The target is the redox-sensing transcriptional repressor Rex from Chitinivibrio alkaliphilus.

Target sequence: MKVNKKALERLFHYRNILYRLQEDGVTRIYSDTLAEELHTTASQVRKDFSLFHIKGNKKAGYHIPDLLDRLEEIFDSGAAQKVIIMGMGRIGSALAQYRWSSNQNLVVVAGFDIDPAKQQRTGFPVYDPQELSRFVSQNSIELGILAVPERVAQAAYDALAKAGIRGVLNFAPVILTERPGCVVTSYCVESELSSLIYIVNKEKKEL

Starting antibody Fv, numbered sequentially along each chain: VH: QVQLVQSGAEVKKPGSSVKVSCKASGGTFSFYYVSWVRQAPGQGLEWMGGIITTTGIANYAQKFQGRVTITADESTSTAYMELSSLRSEDTAVYYCARKKRGRLAFAFWGQGTLVTVSS VL: DIQMTQSPSSLSASVGDRVTITCRASQSVYNFLNWYQQKPGKAPKLLIYAAKKLQSGVPSRFSGSGSGTDFTLTISSLQPEDFATYYCQQSLSTPRTFGQGTKVEIK

Folding the sequences together gives this model.
């Protein structure tokens, strides 16, 4: 069953905006106001909400507490989400220090790196990859972040999947071959920058 | 205001089953994750299991696996816990509990349902 | 399963006393630790979530501290309504587990 990732990304941002509005004492919102905050269309907002069975009132809009309850049902598994990082270079280290303020139920519990120097870190446990299968099993880990060099990314992903990881966020600049039971989402900074360069250069020619 | 209202006390014989209900007020959006916790007389709290009401996915403590079934009816905002093959040591107050959005702690509790198992 | 051990099992105290209750987890639960108060015949009431955060409507004399494996609930000045049993509970892993309870009694 294929999940609409783009719609889920929009729902995540809707939730963050709605929490801020609730803190400001706002209790209701129309789809066009929410669309303005996200630089999208009211039609897109209504389409996303309909896809996830979120109902509103054309005259009264949406009740923010009810929206937040429904959005949290989508994102809240009822349990803490434990995450490990494969690769403790600059990206991995930054992610280990990242503060997950919008999801208090998510925790990065350990890193894995073959470099003994990185295994000697204080304040955050980093283990040898030989420990991976035991750690994943003993701690019931289902999520991993892949932040290794491109040349070893497929092998590291395969090790995560074999250890029982069910989902991987890939930061390596490579398209991974997915294994059954271990979904991958990728974030490639170079691809995003290349797209932006093209857009900027095209707009300059059109001036 | 979230309120959880449970079904009334029950007296059961060993070997039978009991089904306890937990109705949430505040509409279907306020009723999306429910757990069951029991407390035997003079004893501490024991988590039995929980359910995500929109998906029907339930998890159980291993101690109760095979004897407990937790279900939910989203249209009525009601969760159910059924415990089978009752024994005298199942005599307890059974609570439903719900976490608050974005948290894992049980912020809302039903009033409790006393289930007495005796011959 | 993650085992939660409370200390003491019971204590006697007077109104105005500072009371501390400790909770130890068998493995790190990070900040996924909650505290509940229960009075006889009543459902538990949430006091503290995420180790240190005060639940809405709970008096400021209640506070939580700790992380990892060792946690403390403190009542800075005990009031008559605070005589109850207190439970810690981890919410990191399934099954969720409670401490055995600490009964706070009037001296």
């Amino acid at each position: 069953m294929k999940v609409n990732k783009k719609a889920l990304e929009r729902l995540f941002h809707y939730r963050n905006i709605l929490y801020r509005l609730q803190e400001d004492g706002v209790t209701r919102i129309y789809s066009d106001t929410l669309a303005e905050e996200l630089h999208t269309t009211a039609s897109q907002v209504r389409k996303d909400f309909s896809l996830f069975h979120i109902k509103g009132n054309k005259k009264a809009g949406y009740h923010i507490p009810d929206l937040l309850d429904r959005l949290e049902e989508i994102f809240d598994s009822g349990a803490a989400q434990k995450v490990i990082i494969m690769g403790m270079g600059r990206i991995g280290s930054a992610l280990a220090q990242y503060r997950w303020s919008s999801n208090q139920n998510l925790v990065v519990v350990a890193g894995f790196d073959i470099d003994p120097a990185k295994q000697q870190r204080t304040g955050f446990p980093v283990y040898d990859p030989q420990e991976l299968s035991r750690f994943v099993s003993q701690n019931s880990i289902e999520l991993g972040i892949l932040a290794v060099p491109e040349r070893v990314a497929q092998a590291a992903y395969d090790a995560l999947a074999k250890a029982g990881i069910r989902g991987v966020l890939n930061f390596a600049p490579v398209i991974l071959t997915e294994r059954p039971g271990c979904v991958v989402t990728s974030y490639c900074v170079e691809s995003e920058l290349s797209s932006l360069i093209y857009i900027v250069n095209k707009e300059k020619k059109e001036l | 205001q979230v309120q959880l209202v449970q079904s009334g006390a029950e007296v059961k014989k060993p070997g039978s089953s009991v089904k306890v209900s937990c109705k949430a007020s505040g509409g279907t959006f306020s009723f999306y994750y429910v757990s069951w916790v029991r407390q035997a007389p003079g004893q501490g709290l024991e988590w039995m299991g929980g359910i995500i009401t929109t998906t029907g996915i339930a998890n159980y403590a291993q101690k109760f696996q095979g004897r407990v079934t937790i279900t939910a009816d989203e249209s009525t905002s009601t969760a159910y816990m059924e415990l089978s093959s009752l024994r005298s040591e199942d005599t307890a107050v059974y609570y439903c509990a719900r976490k608050k959005r974005g948290r894992l702690a049980f912020a809302f509790w039903g009033q409790g349902t006393l289930v007495t198992v005796s011959s | 399963d993650i085992q939660m051990t409370q200390s003491p099992s019971s204590l006697s105290a007077s109104v105005g006393d500072r009371v501390t209750i400790t909770c130890r987890a068998s493995q790190s639960v990070y900040n996924f630790l909650n505290w509940y108060q229960q009075k006889p015949g009543k459902a538990p009431k949430l006091l503290i979530y995420a180790a240190k955060k005060l639940q809405s409507g709970v008096p400021s004399r209640f506070s939580g501290s700790g992380s990892g494996t060792d946690f403390t609930l403190t009542i800075s000045s005990l009031q008559p309504e605070d005589f109850a049993t207190y439970y810690c509970q981890q919410s990191l892993s399934t099954p969720r587990t409670f401490g055995q309870g600490t009964k706070v009694e009037i001296k």

All structures and effects on binding described here come from computation rather than experiment.

## Heavy-chain Gly102

Leucine in place of heavy-chain Gly102 renders the binder less potent in prediction. The glycine, in CDR-H3, only grazes the target, whereas leucine reaches target Arg15, Tyr19 and Asn103 and forms a backbone hydrogen bond to Glu72. These added contacts do not explain the loss, and the starting design remains the template.

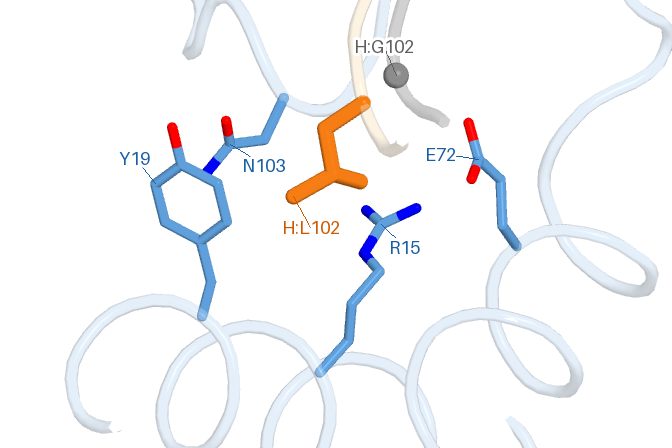
Leucine in place of heavy-chain Gly102, with the old side chain gray, the new one orange, and target Arg15, Tyr19, Glu72 and Asn103 blue. Here and below, any dashes link polar atoms that lie close in one sampled model; the description keeps to bonds found in a majority of the models.

## Heavy-chain Ser30 and Leu104

With arginine in place of heavy-chain Ser30 and threonine in place of heavy-chain Leu104, the binder is expected to bind far worse. The mutant cannot be placed reliably on the target. Ser30 makes little contact, but Leu104 rests against target Ala79, Ala80 and Asn105. Shorter, polar threonine may cover this patch poorly, although either mutation could be responsible.

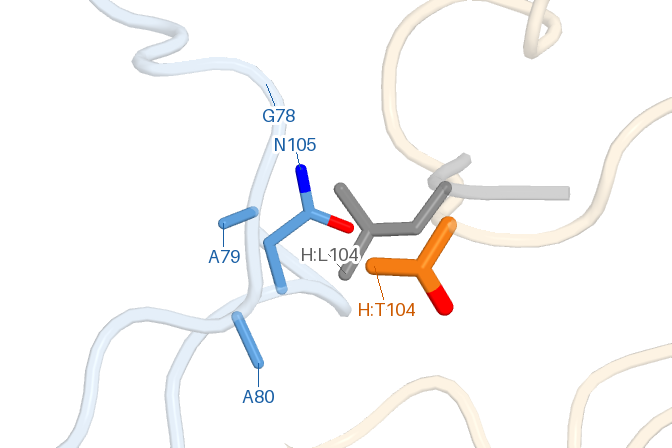
Threonine in place of heavy-chain Leu104, near target Gly78, Ala79, Ala80 and Asn105.

## Heavy-chain Arg101

For tyrosine in place of heavy-chain Arg101, the prediction is reduced binding. Arginine lies along target Leu68, Asp69 and Glu72 and forms a salt bridge with Asp69. The mutant has no dependable binding geometry, perhaps because the rigid ring cannot supply a comparable polar contact to that aspartate.

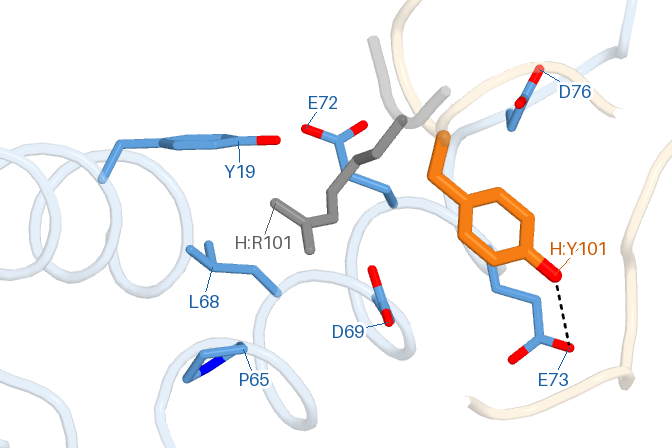
Tyrosine in place of heavy-chain Arg101, near target Leu68, Asp69 and Glu72.

## Heavy-chain Tyr33, Thr54 and Arg101

Histidine in place of Tyr33, serine in place of Thr54 and histidine in place of Arg101, all heavy-chain mutations, leave predicted potency far lower. The original residues contact target Gly78, Glu73 and the Asp69 region, respectively. Shortening all three plausibly removes too much support, but the mutant's position is uncertain and the effects cannot be separated.

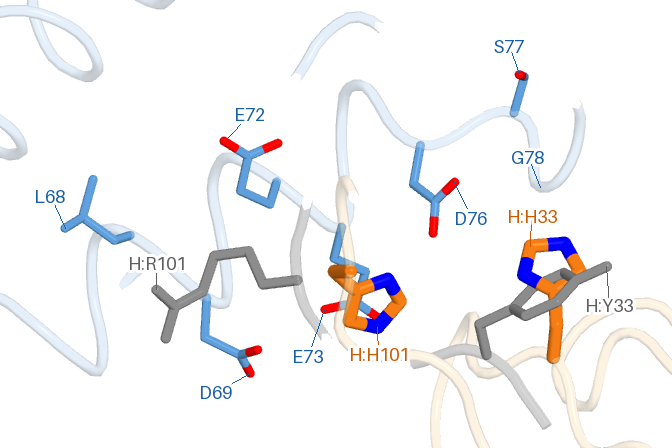
Histidines in place of heavy-chain Arg101 and Tyr33, near target Asp69, Glu72 and Gly78.

## Heavy-chain Phe31 and Leu104

If tyrosines are introduced in place of heavy-chain Phe31 and Leu104, the binder is predicted to bind far worse. No reliable complex emerges. Since Phe31 only brushes target Glu73, the likelier cause is position 104, where a large ring may crowd target Ala79 and Ala80.

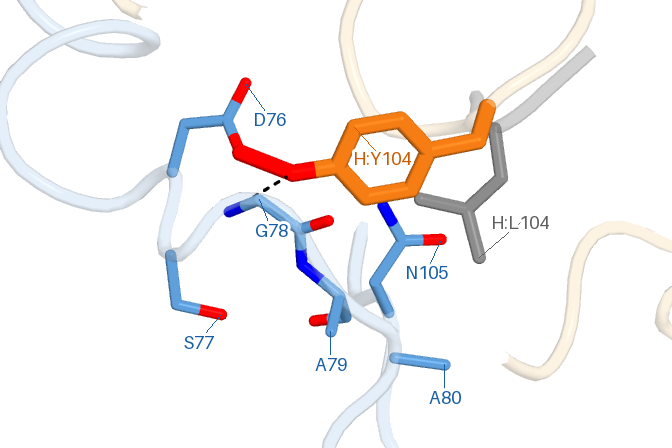
Tyrosine in place of heavy-chain Leu104, near target Ala79, Ala80 and Asn105.

## Heavy-chain Tyr32 and light-chain Phe32

Tryptophan in place of heavy-chain Tyr32, with glutamate in place of light-chain Phe32, greatly reduces predicted binding. The tyrosine contacts target Glu73, and the phenylalanine covers target Ala80, Asn105 and Val107. Burying a carboxylate on that largely nonpolar surface is probably costly, but the mutant has no settled orientation and tryptophan may also contribute.

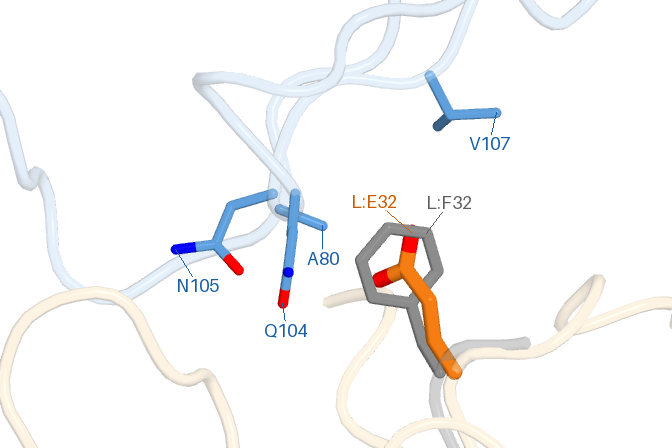
Glutamate in place of light-chain Phe32, overlaid on the template's pose near target Ala80, Asn105 and Val107.

## Light-chain Ser93

Asparagine in place of light-chain Ser93 renders the binder more potent in the model. Both residues hydrogen-bond to target Lys82 from CDR-L3, so the contacts alone do not explain the gain. The longer amide may meet the lysine at a more favorable distance or angle. This mutant becomes the template.

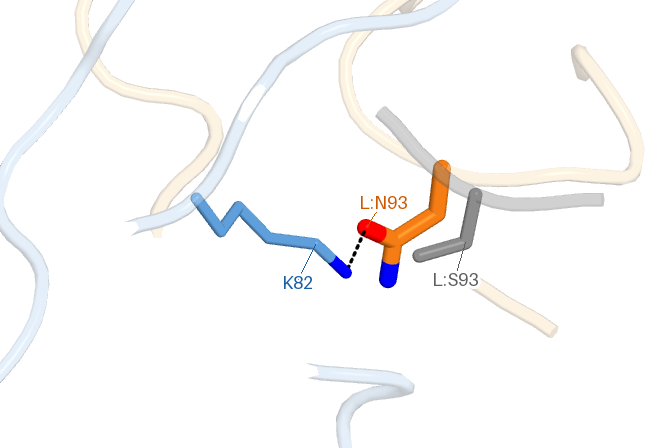
Asparagine in place of light-chain Ser93, beside target Lys82.

## Heavy-chain Leu104 and light-chain Phe32 and Asn93

With lysine in place of heavy-chain Leu104, methionine in place of light-chain Phe32 and aspartate in place of light-chain Asn93, the binder is expected to bind far worse. The mutant finds no convincing placement. Aspartate could in principle pair with target Lys82, but the other mutations put a charge against target Ala79 and Ala80 and remove the ring from Val107. Their individual costs are unresolved.

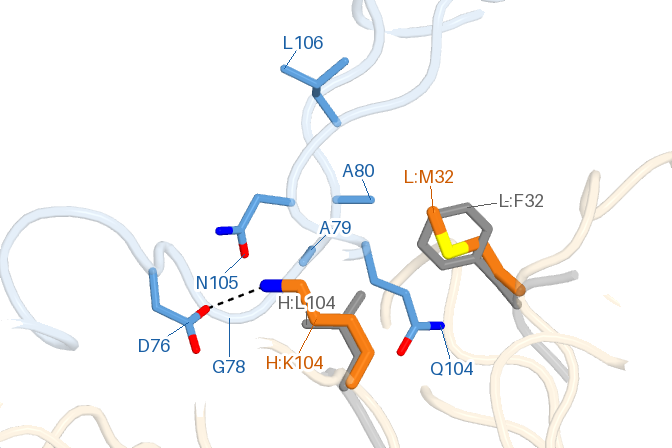
Lysine in place of heavy-chain Leu104 and methionine in place of light-chain Phe32, near target Ala79, Ala80 and Asn105.

## Heavy-chain Leu104

For arginine in place of heavy-chain Leu104, the prediction is a large loss of binding. Leucine sits against target Gly78, Ala79, Ala80 and Asn105, and this mutation alone leaves the complex undefined. Together with the threonine, tyrosine and lysine mutants, the result suggests that the patch needs a medium-sized, nonpolar side chain.

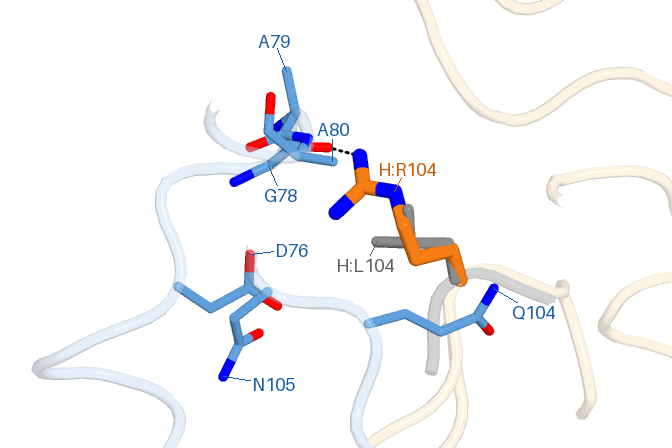
Arginine in place of heavy-chain Leu104, near target Gly78, Ala79, Ala80 and Asn105.

## Heavy-chain Tyr32 and Arg101

Proline in place of heavy-chain Tyr32, with asparagine in place of heavy-chain Arg101, raises predicted potency. Position 32 goes from slight contact to none that persists. Arginine in the template stretches toward target Tyr19, Gln22 and Pro65 while pairing with Asp69. Asparagine instead hydrogen-bonds to both the side chain and backbone of Asp69 and lies against Glu72 and Glu73.

Heavy-chain Tyr33 also gains contact with target Asp76 and Ser77, including a hydrogen bond to the Asp76 backbone, while heavy-chain Leu104 leaves Gly78. The pair may let the binder settle more closely on this loop, and both mutations enter the template.

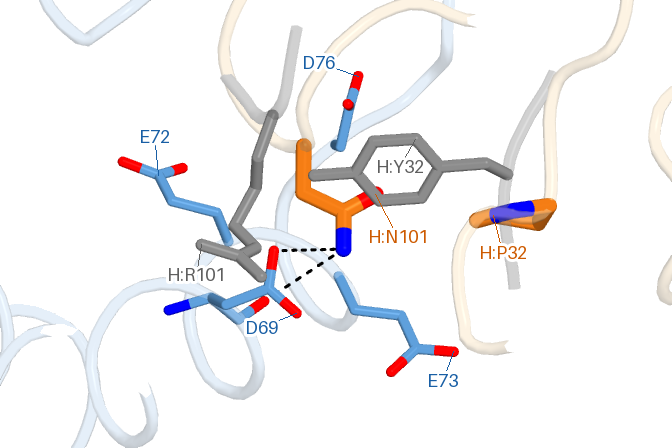
Asparagine in place of heavy-chain Arg101 and proline in place of heavy-chain Tyr32, with the old binder overlaid on the new pose near target Asp69, Glu72, Glu73 and Asp76.

## Heavy-chain Tyr33

If phenylalanine is introduced in place of heavy-chain Tyr33, the binder is predicted to bind about equally well. Hydrogen bonds to the backbone of target Asp76 and Gly78 disappear, but the ring still lies over Asp76, Ser77 and Gly78. The ring therefore seems to matter more than the hydroxyl. The template keeps tyrosine.

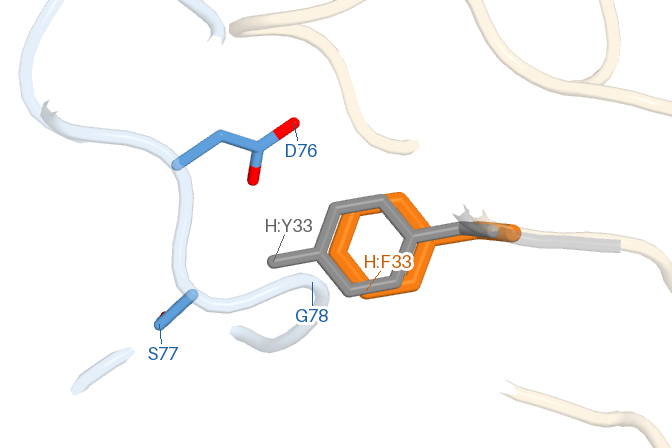
Phenylalanine in place of heavy-chain Tyr33, against target Asp76, Ser77 and Gly78.

## Heavy-chain Asn101 and light-chain Asn93

Arginine in place of heavy-chain Asn101, with serine in place of light-chain Asn93, sharply reduces predicted binding. Arginine recovers its salt bridge to target Asp69 but lacks asparagine's hydrogen bond to that residue's backbone, and heavy-chain Gly102 loses its backbone bond to target Asn105. Serine still bonds to target Lys82. Since serine is already known to score below asparagine here, arginine's share is uncertain, but heavy-chain Pro32 evidently cannot sustain the gains alone.

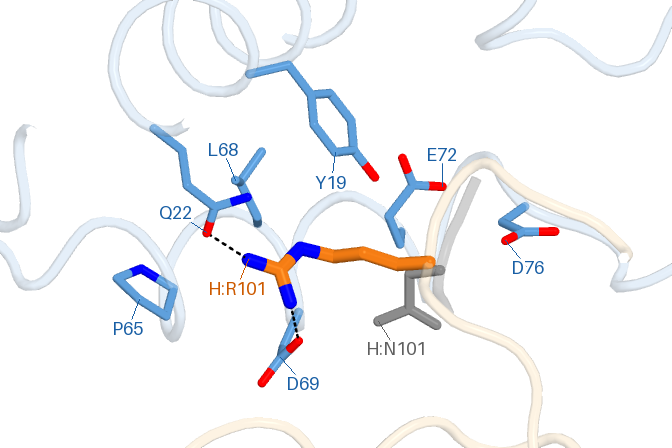
Arginine in place of heavy-chain Asn101, with the old binder overlaid on the new pose near target Tyr19, Gln22, Leu68, Asp69 and Glu72.

## Heavy-chain Tyr33 and light-chain Tyr30 and Thr94

Histidine in place of heavy-chain Tyr33, phenylalanine in place of light-chain Tyr30 and lysine in place of light-chain Thr94 render the binder less potent in prediction. The light-chain contacts are unchanged, with position 30 on target Val107 and Val109 and position 94 making no lasting contact. Histidine, however, retains only target Gly78, and heavy-chain Lys99 loses its salt bridge to target Asp76. The smaller ring is thus the likeliest cause, although it is not isolated.

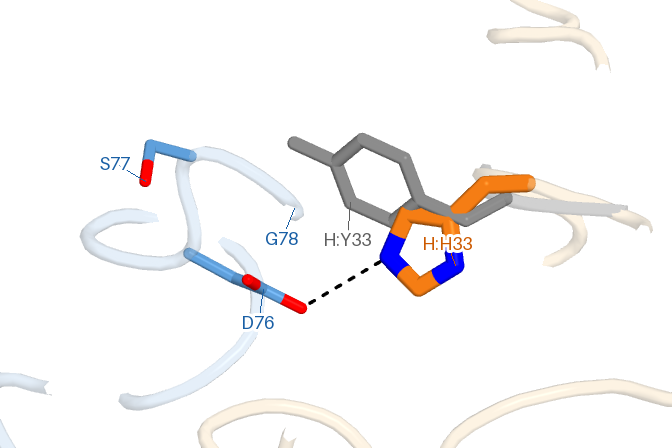
Histidine in place of heavy-chain Tyr33, near target Asp76, Ser77 and Gly78.

## Heavy-chain Ile52 and Thr54 and light-chain Tyr30

With serine in place of heavy-chain Ile52, lysine in place of heavy-chain Thr54 and phenylalanine in place of light-chain Tyr30, the binder is expected to bind better. Neither CDR-H2 residue steadily touches the target in the template. Serine stays out of contact, but lysine hydrogen-bonds to the backbone of target Glu73 and Asp76, where a helix ends and exposed carbonyls should welcome a positive charge. Phenylalanine keeps the contacts with target Val107 and Val109, and heavy-chain Pro32 now meets target Glu73. Lysine is a plausible but unproven source of the gain, and all three mutations join the template.

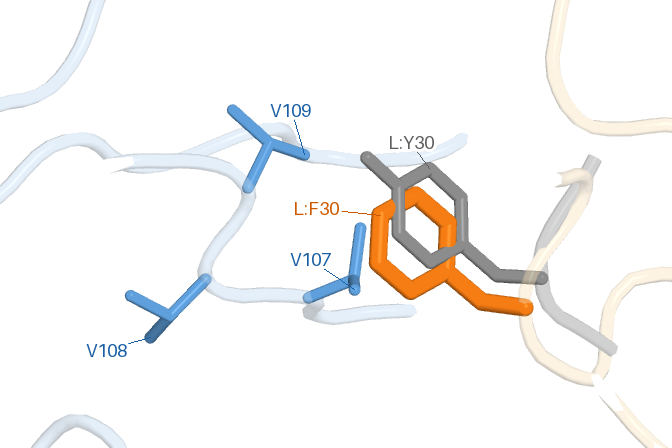
Phenylalanine in place of light-chain Tyr30, beside target Val107, Val108 and Val109.

## Heavy-chain Phe29, Asn101 and Arg103

For alanine in place of Phe29, tyrosine in place of Asn101 and lysine in place of Arg103, all heavy-chain mutations, the prediction is reduced binding. Alanine gives up contact with target Asp66 and Asp69. Tyrosine hydrogen-bonds to target Glu73 rather than Asp69, while position 103 remains peripheral. Losing the hold on Asp69 from both positions may explain the decline, consistent with the earlier tyrosine mutant at 101.

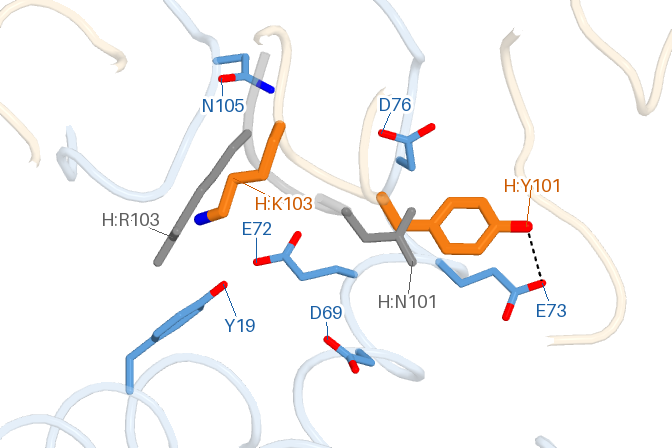
Tyrosine in place of heavy-chain Asn101 and lysine in place of heavy-chain Arg103, near target Asp69, Glu72, Glu73 and Asn105.

## Light-chain Leu92

Phenylalanine in place of light-chain Leu92 leaves predicted potency essentially unchanged. Like leucine, it rests against target Lys82, and it adds a backbone hydrogen bond to that residue and contact with Val109. The position appears to tolerate a larger hydrophobic group without benefiting from it, and the template keeps leucine.

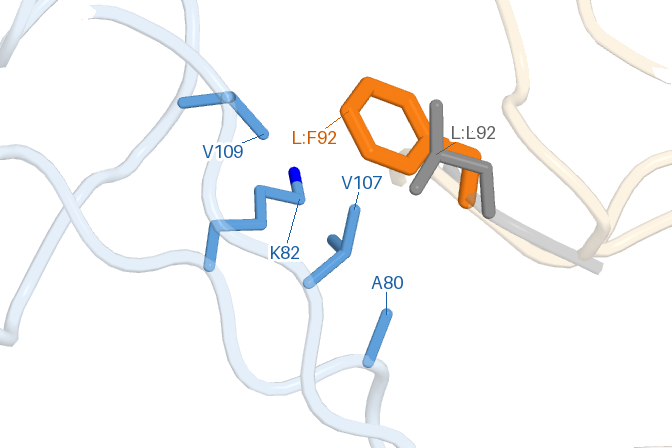
Phenylalanine in place of light-chain Leu92, near target Lys82 and Val109.

## Heavy-chain Tyr33

If arginine is introduced in place of heavy-chain Tyr33, the binder is predicted to bind worse. Arginine keeps a hydrogen bond to the backbone of target Asp76 and still touches Gly78, but loses Ser77. As in the histidine mutant, heavy-chain Lys99 loses its salt bridge to Asp76. A six-membered aromatic ring probably both covers this loop and supports the neighboring charge pair.

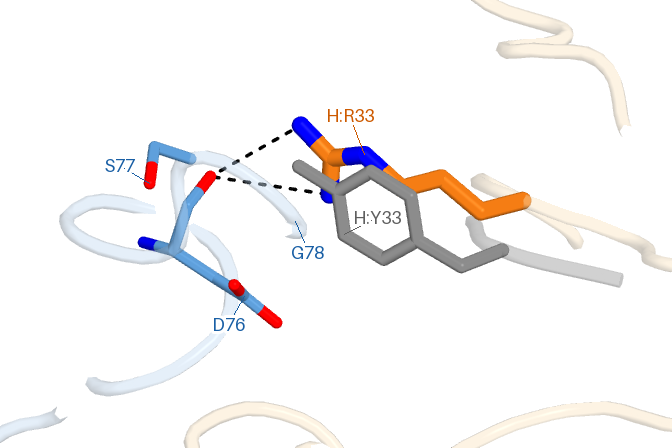
Arginine in place of heavy-chain Tyr33, near target Asp76, Ser77 and Gly78.

## What the predictions favor

The best design carries heavy-chain Pro32, Ser52, Lys54 and Asn101 with light-chain Phe30 and Asn93. It is predicted to bind far better than the starting design, through a confidently modelled interface.

Final sequence: VH: QVQLVQSGAEVKKPGSSVKVSCKASGGTFSFPYVSWVRQAPGQGLEWMGGISTKTGIANYAQKFQGRVTITADESTSTAYMELSSLRSEDTAVYYCARKKNGRLAFAFWGQGTLVTVSS VL: DIQMTQSPSSLSASVGDRVTITCRASQSVFNFLNWYQQKPGKAPKLLIYAAKKLQSGVPSRFSGSGSGTDFTLTISSLQPEDFATYYCQQSLNTPRTFGQGTKVEIK

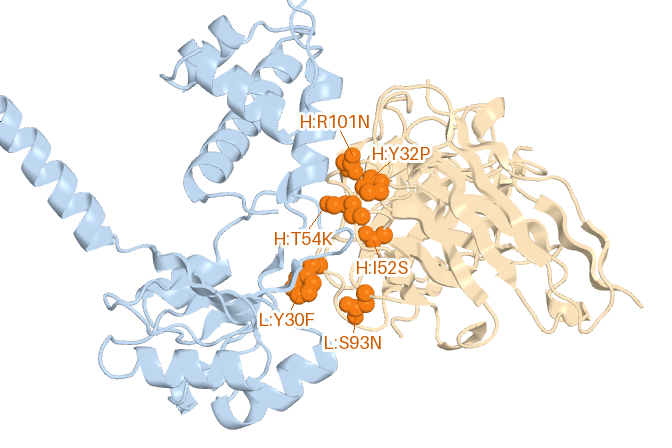
The final complex, with the target pale blue, the binder pale orange and side chains that differ from the start shown as orange spheres.

Along the target's acidic helix and the loop that follows, the predictions favor well-placed polar groups. Heavy-chain Asn101, introduced with Pro32, supplies a compact amide for target Asp69, which heavy-chain Phe29 also contacts. Heavy-chain Lys54 reaches the backbone at the helix end, and heavy-chain Lys99 pairs with target Asp76. Heavy-chain position 33 needs tyrosine or phenylalanine over target Ser77 and Gly78.

The adjoining surface favors nonpolar side chains, with heavy-chain Leu104 on target Ala79 and Ala80 and light-chain aromatics at 30 and 32 around target Val107 and Val109. Beside them, target Lys82 is best served by light-chain Asn93, with leucine or phenylalanine at light-chain 92.

The predictions argue against charged, polar or bulky replacements for heavy-chain Leu104, leucine at heavy-chain 102, tyrosine at heavy-chain 101 and arginine at heavy-chain 33. Histidine at heavy-chain 33 and loss of the light-chain Phe32 ring also appear unfavorable, although that evidence comes only from combined mutations.